The binder covers a patch of a bacterial gamma-glutamylcyclotransferase family protein where a short helix and acidic loop lie beside strands bearing aromatic side chains. The binder is a nanobody, numbered sequentially along its chain rather than by an antibody scheme. All structures and binding changes here are computational predictions, not observations.

Target: MKELVFVYGSLRRGQSHHPLLRHAKYLGAHKTEPCYTMFGMGPFPAITDGGSTAIIGEVFAVDGRTLSRLDEFEDCPAEYFRRRIVTPFGKAWVYVYRYAPKAAVIPTGDWCDR

Starting nanobody: QVQLQESGGGLVQAGDSLRLSCAASGRTLSNYTVGWFRQAPGKEREFVAGIRSYSDTTHYADFVKGRFTISRDNVKNTVYLQMNSLKPEDTAVYYCAALEGKGSIRNPNWYDYWGQGTQVTVSS

Modelled complex:
């Protein structure tokens, strides 16, 4: 069974951890509703619920093995949790940080244009 | 890259305490998640404790919770494992490991760098 994942950070195309999606099918770019905050955590971002930033990202179709690997990468559910959001491609999983980071805000909502 | 060196192991009696150190050279540990793992003869390497790079949250295996405490000293570029109330079943080689970026803190396959290990032996 295929699942959709919306990625907004180091998993995006051209970014350091994109190889975790090497078997996934890229579906397209998407911009979320403006209901988040994006933080720079160093070599990767995190988003939290709340705020007024739309998040720029990419949607991939993944199999269950890849989704499990992404859960390990995100240390889900301990550090990030995932929930569904609506995209033009269907409902996709997004990883949301559980805690309030003491980190700089990325006001563009775009890790690749920060 | 980062080189890790464990120290502080040895032979102790049941009930004693030991403090293990994981000192780094080459790069600072402040940007790395650090985990302690242990391996007894004939057994798989198992997670003991870890401390996250970006949140300093600590994680413990169920078998050691309450007896061991992990801590980080960024000035000395060192991570410690304080082991109290040691039991004979804690006898193992203890390894520290460093993980750059994200990944499962409990899964040794996610860790990028490993020390050579320090022996802890707990006699009854």
């Amino acid at each position: 069974m295929k699942e959709l994942v919306f990625v907004y950070g180091s998993l995006r195309r051209g970014q350091s951890h994109h190889p975790l999606l090497r078997h996934a099918k890229y579906l397209g770019a998407h911009k979320t509703e403006p209901c988040y905050t994006m933080f720079g955590m160093g070599p990767f971002p995190a988003i939290t619920d709340g705020g007024s930033t739309a998040i720029i990202g990419e949607v991939f179709a993944v199999d269950g093995r890849t989704l499990s690997r992404l859960d390990e990468f995100e240390d889900c559910p301990a550090e990030y949790f995932r929930r569904r959001i609506v995209t033009p491609f269907g409902k996709a999983w997004v990883y949301v940080y559980r805690y309030a980071p003491k980190a700089a805000v990325i006001p563009t909502g775009d890790w690749c244009d920060r | 890259q980062v080189q890790l060196q464990e120290s502080g192991g040895g032979l102790v009696q049941a009930g004693d305490s030991l403090r293990l150190s994981c000192a780094a050279s080459g790069r600072t540990l402040s940007n790395y998640t650090v985990g302690w793992f242990r391996q007894a003869p004939g057994k798989e390497r198992e997670f003991v404790a870890g401390i996250r790079s970006y949140s300093d949250t600590t994680h413990y295996a169920d078998f050691v919770k309450g007896r061991f405490t992990i801590s980080r000293d960024n000035v000395k570029n060192t991570v410690y494992l304080q082991m109290n109330s040691l039991k004979p079943e804690d006898t193992a080689v203890y390894y520290c490991a460093a993980l750059e970026g994200k990944g499962s803190i409990r899964n040794p396959n996610w860790y990028d760098y490993w020390g050579q290990g320090t022996q802890v032996t707990v006699s009854s």

At the start, CDR2 meets target M41, F44, D75, E79 and Y97, while CDR3 lies along target E72 to E74 and reaches F44 and Y80. Each variant is made from the running best and compared with it. Mutations always refer to the binder.

## Variant 1: K102Y, S104N

With K102Y and S104N, predicted affinity falls sharply. Binder K102 packs against target F44, F73 and Y80 and forms a salt bridge with E74, while binder S104 makes a backbone hydrogen bond with target E72. Tyrosine cannot supply that salt bridge, a possible cause, but the variant has no reliable pose to inspect.

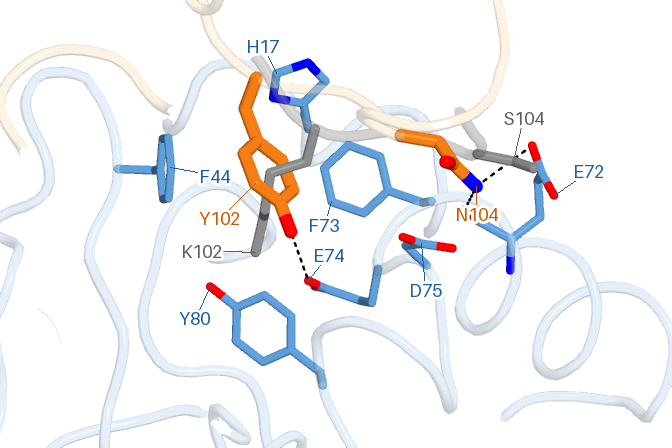
K102Y and S104N, with old side chains gray, new ones orange and target residues, including F44, E72 and E74, blue. The close-ups each come from a single predicted structure, whose polar contacts are dashed; only those that persist from model to model count as bonds in the text.

## Variant 2: T57D, S104G

Predicted binding is reduced by T57D and S104G. Binder T57 hydrogen-bonds to target E79, which aspartate would probably repel, and glycine may loosen CDR3. The placement of the variant is uncertain, so both explanations are tentative.

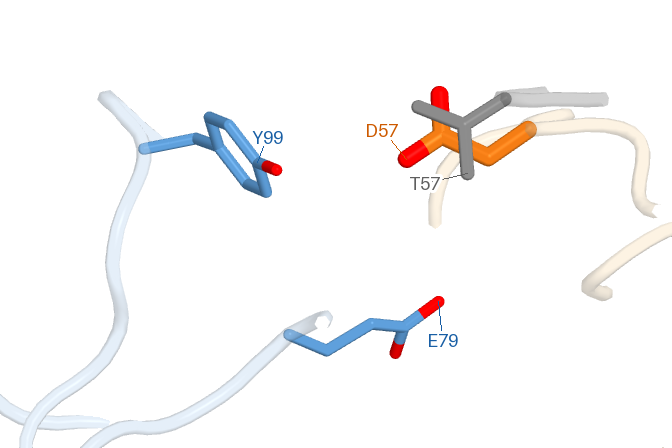
T57D beside target E79 and Y99.

## Variant 3: S55N, K102F

The modelled interface deteriorates badly with S55N and K102F. Binder S55 only grazes target E79 and Y97, making the lost lysine the likelier cause: phenylalanine could suit the aromatic neighbors but offers target E74 no charge. No dependable pose confirms this.

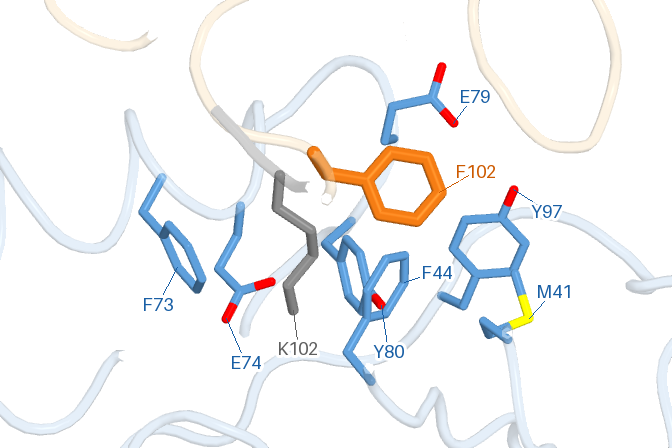
K102F among target F44, F73, E74 and Y80.

## Variant 4: R52Q, S104R

The variant carrying R52Q and S104R is expected to be a much weaker binder. Glutamine cannot keep binder R52's salt bridge with target D75, and arginine at 104 may crowd the backbone contact with target E72. The model settles on no clear arrangement.

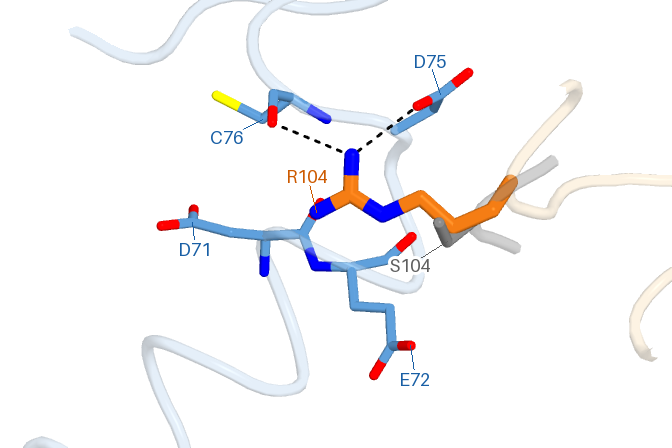
S104R near target D71, E72 and D75.

## Variant 5: K102G, G103N

Together, K102G and G103N are predicted to be very harmful. Glycine removes the lysine's packing and charge, while asparagine adds bulk where binder G103 bonds backbone to backbone with target F73. Either could unseat CDR3, though the new contacts cannot be established.

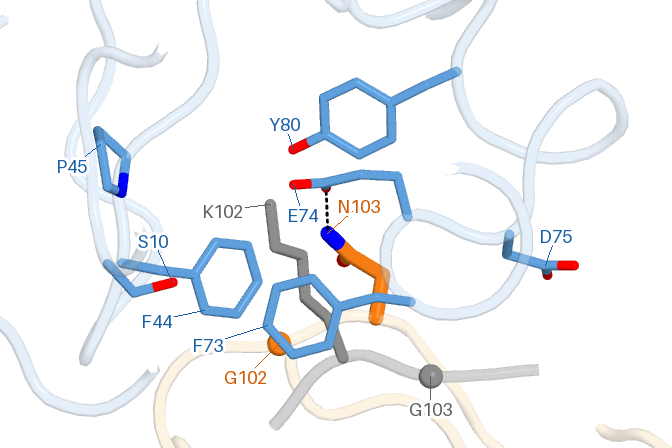
K102G and G103N near target F44, F73 and E74.

## Variant 6: R52G, L99V

R52G with L99V brings a steep fall in predicted affinity. Glycine gives up the arginine's contacts with target D75 and E79, whereas binder L99 in CDR3 has no stable target contact to lose. Without a trustworthy pose, the cause stays open.

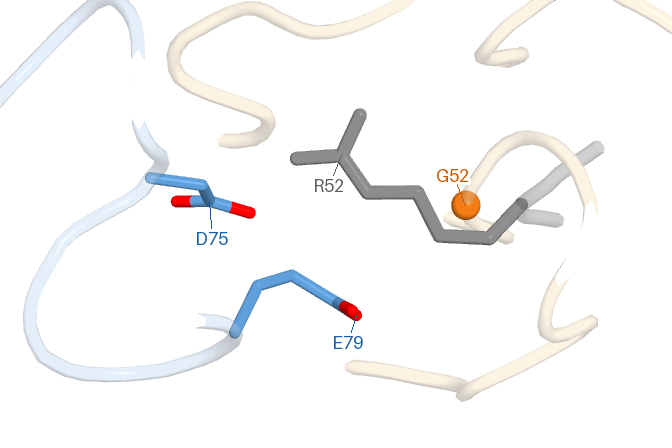
R52G beside target D75 and E79.

## Variant 7: R52S, L99R

The modelled interface improves with R52S and L99R. Serine gives up the salt bridge with target D75 and only brushes E79 and Y97, so that bridge is evidently dispensable here. Binder R99 makes no lasting target contact.

The gains appear nearby. Binder Y54 leaves target F44 and hydrogen-bonds to the backbones of target G42 and K102, and binder S55 packs on target Y97. Serine may let CDR2 reseat while retaining a hydroxyl that glutamine and glycine lack, although R99 could also act indirectly. Both mutations enter the running best.

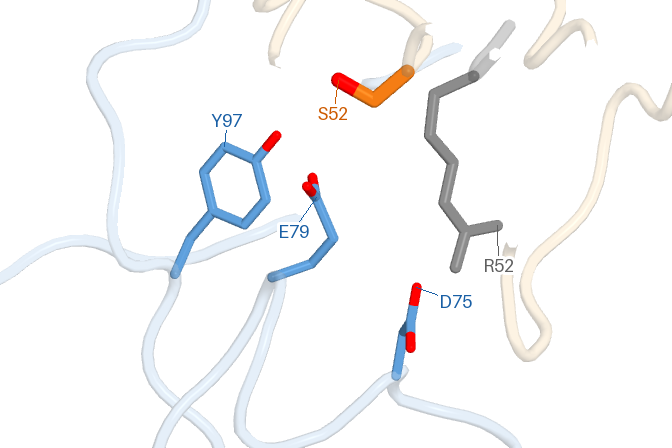
R52S near target D75, E79 and Y97.

## Variant 8: S55F, N107H

Predicted binding is greatly reduced by S55F and N107H. Phenylalanine packs against target M41, F44, E79, Y80 and Y97, but loses the serine's hydrogen bond to Y97. Histidine in CDR3 loses the asparagine's bond to target E72. Binder Y54 also gives up both bonds to the target backbone, suggesting that the added packing displaces better interactions.

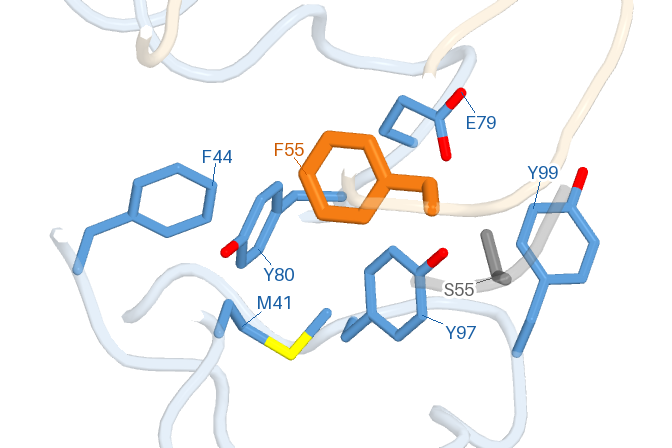
S55F among target M41, F44, Y80 and Y97.

## Variant 9: S53G, T57P

Predicted affinity rises with S53G and T57P. Position 53 goes from light contact with target M41, F44 and Y97 to grazing only Y97. Proline keeps the threonine's packing on target Y99 but loses its hydrogen bond to E79, which binder S52 now bonds instead. Glycine and proline may favor a better-fitting CDR2 turn, and both are carried forward.

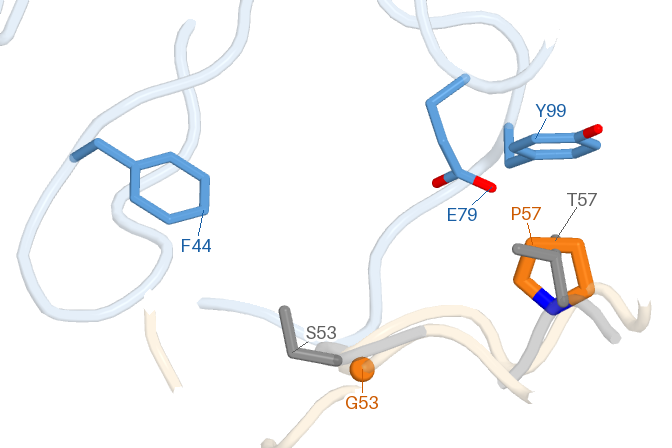
S53G and T57P near target F44, E79 and Y99.

## Variant 10: Y54R, S104T

The pair Y54R and S104T is predicted to be harmful. Arginine retains the packing on target M41 and the backbone bond with target K102, but loses the contacts with G42 and A103. Threonine bonds to the backbone of target E72 and packs on D75, while binder N107 loses its bond to E72. Either set of losses could contribute.

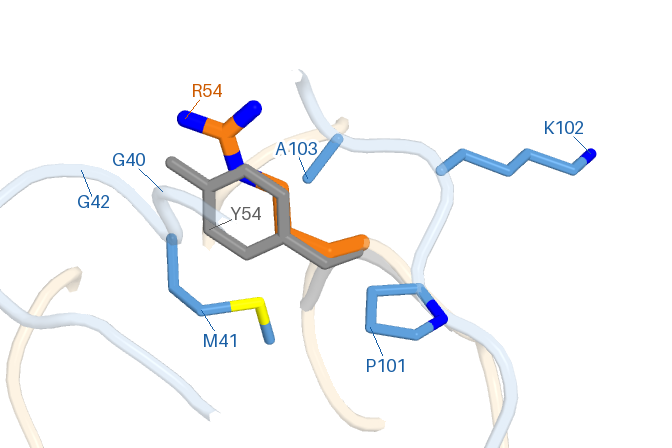
Y54R near target M41, G42, K102 and A103.

## Variant 11: S55R, W110Y

S55R combined with W110Y is expected to give a weaker binder. Arginine trades the serine's hydrogen bond to target Y97 for one to the A100 backbone, and packs on target A100 and K102, where like charges may repel. Tyrosine in CDR3 still packs on target E72 but lacks the tryptophan's hydrogen bond to it and its contact with F73.

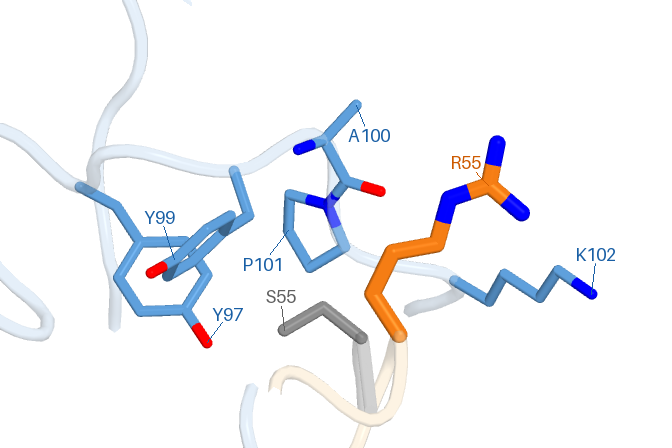
S55R near target Y97, A100 and K102.

## Variant 12: S55T, K102R

With S55T and K102R, the modelled interface deteriorates markedly. Threonine keeps the bond to target Y97 and adds packing on Y97 and P101. Arginine keeps the lysine's packing and salt bridge and adds a hydrogen bond to target Y80. However, binder Y54 loses its contacts with target G42, K102 and A103 and returns to F44. Even modest extra bulk at one or both sites may shift CDR2.

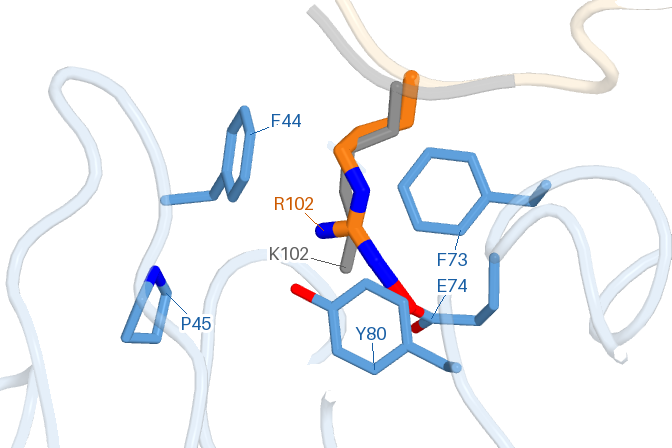
K102R among target F44, F73, E74 and Y80.

## Variant 13: G103K, I105K

Predicted affinity drops far with G103K and I105K. Binder G103 and I105 use their backbones to bond to target F73 and D75. Lysines might seem suited to this acidic stretch, but long side chains could obstruct so close an approach. The variant's own pose is unresolved.

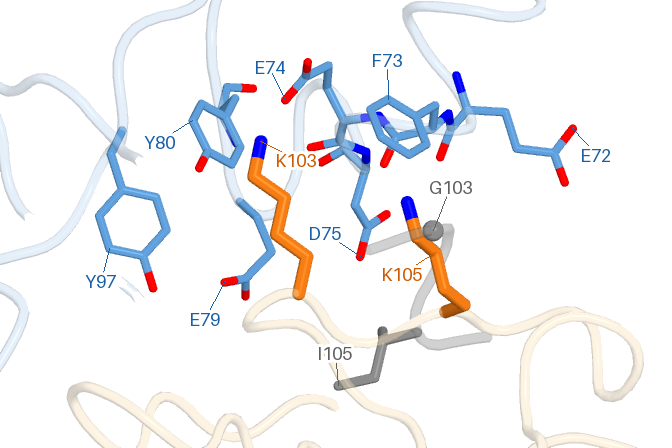
G103K and I105K, laid onto the earlier design's pose, near target F73, E74 and D75.

## Variant 14: K102I, S104R

K102I and S104R are predicted to be strongly harmful as a pair. Branched, uncharged isoleucine cannot reproduce the lysine's reach to target E74, and arginine again adds bulk beside target E72. No convincing pose emerges to separate the effects.

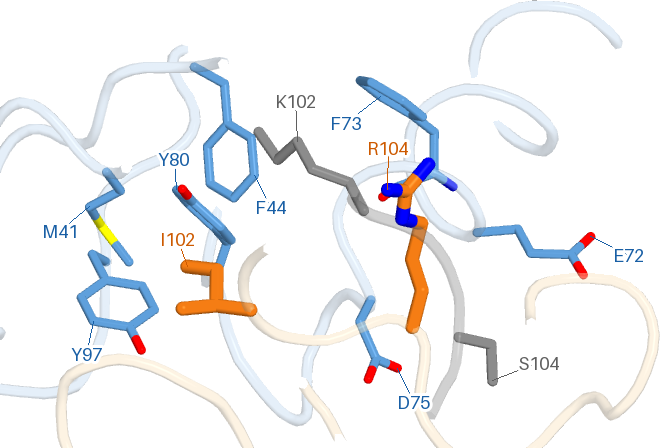
K102I and S104R, laid onto the earlier design's pose, near target F44, E72 and F73.

## Variant 15: Y54R, P57T

Predicted binding is essentially unchanged by Y54R and P57T. Arginine again loses target G42 and A103 while holding M41 and the K102 backbone. Threonine keeps the packing on target Y99 and restores the bond to E79. These changes may offset each other, or S104T may account for much of variant 10's decline. The running best stays as it is.

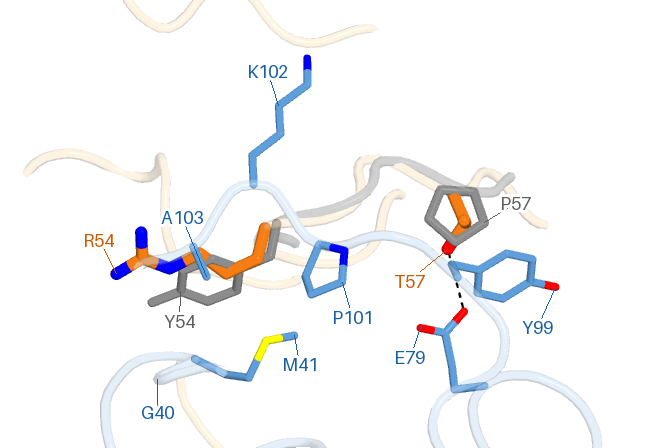
Y54R and P57T near target M41, E79, Y99 and K102.

## Variant 16: L29I, W110Y

With L29I and W110Y, predicted binding is improved, and both mutations are kept. Neither leucine nor isoleucine at CDR1 position 29 holds a target contact. Tyrosine again packs on target E72 without the tryptophan's hydrogen bond or F73 contact, so the contacts do not explain the gain. The result does point to S55R as the likelier liability in variant 11.

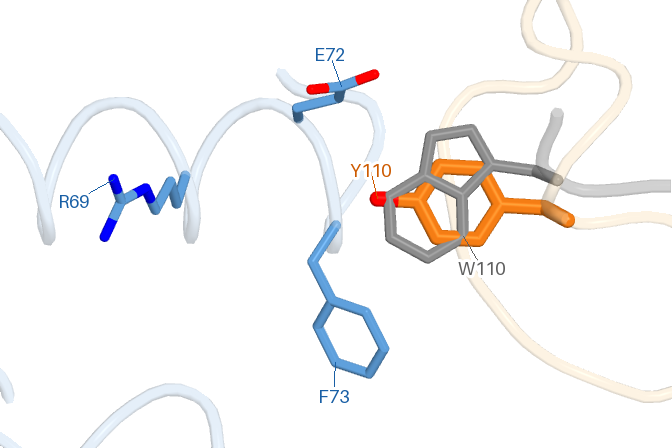
W110Y near target R69, E72 and F73.

## Variant 17: H59Y, Y110G

Predicted affinity falls heavily with H59Y and Y110G. Tyrosine at CDR2 position 59 preserves the histidine's packing on target A78 and bond to E79, and adds packing on E79. Glycine at 110 loses contact with the target, and binder S104's backbone bond with target E72 disappears too. The aromatic ring at 110 probably helps hold CDR3 against the helix.

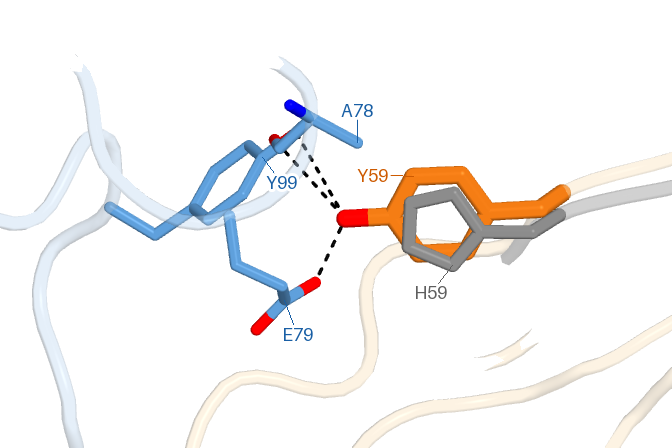
H59Y near target A78, E79 and Y99.

## What the predictions favor

The overall best is variant 16, carrying L29I, R52S, S53G, T57P, L99R and W110Y. Its interface is modelled with confidence, and it is expected to bind much more strongly than the start.

Final nanobody: QVQLQESGGGLVQAGDSLRLSCAASGRTISNYTVGWFRQAPGKEREFVAGISGYSDPTHYADFVKGRFTISRDNVKNTVYLQMNSLKPEDTAVYYCAAREGKGSIRNPNYYDYWGQGTQVTVSS

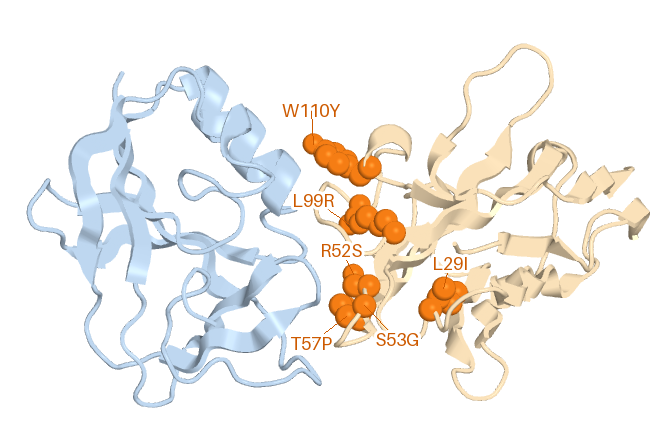
The final complex, with the target pale blue, the binder pale orange and side chains that differ from the start as orange spheres.

Because mutations come in pairs, single-position preferences are inferences. In CDR3, the predictions favor lysine at binder position 102, whose slender chain lies among target F44, F73 and Y80 while its charge meets E74. Every variant replacing it fares much worse, even with arginine. Small residues at 103 and 104, glycine and serine, suit the backbone pairing with target F73 and E72. Binder I105 bonds to target D75, while N107 and an aromatic residue at 110 engage target E72.

In CDR2, the predictions favor serines at 52 and 55, bonding to target E79 and Y97, with glycine at 53. Binder Y54 packs on target M41 and bonds to the target backbone, proline or threonine at 57 covers target Y99, and binder H59 adds a bond to E79.

The changes to avoid are added bulk at binder positions 55, 103 and 104, an acid facing target E79, and loss of the ring at 110. Despite the target's acidic patch, the predictions reward a close backbone fit more consistently than extra positive charge or extra packing.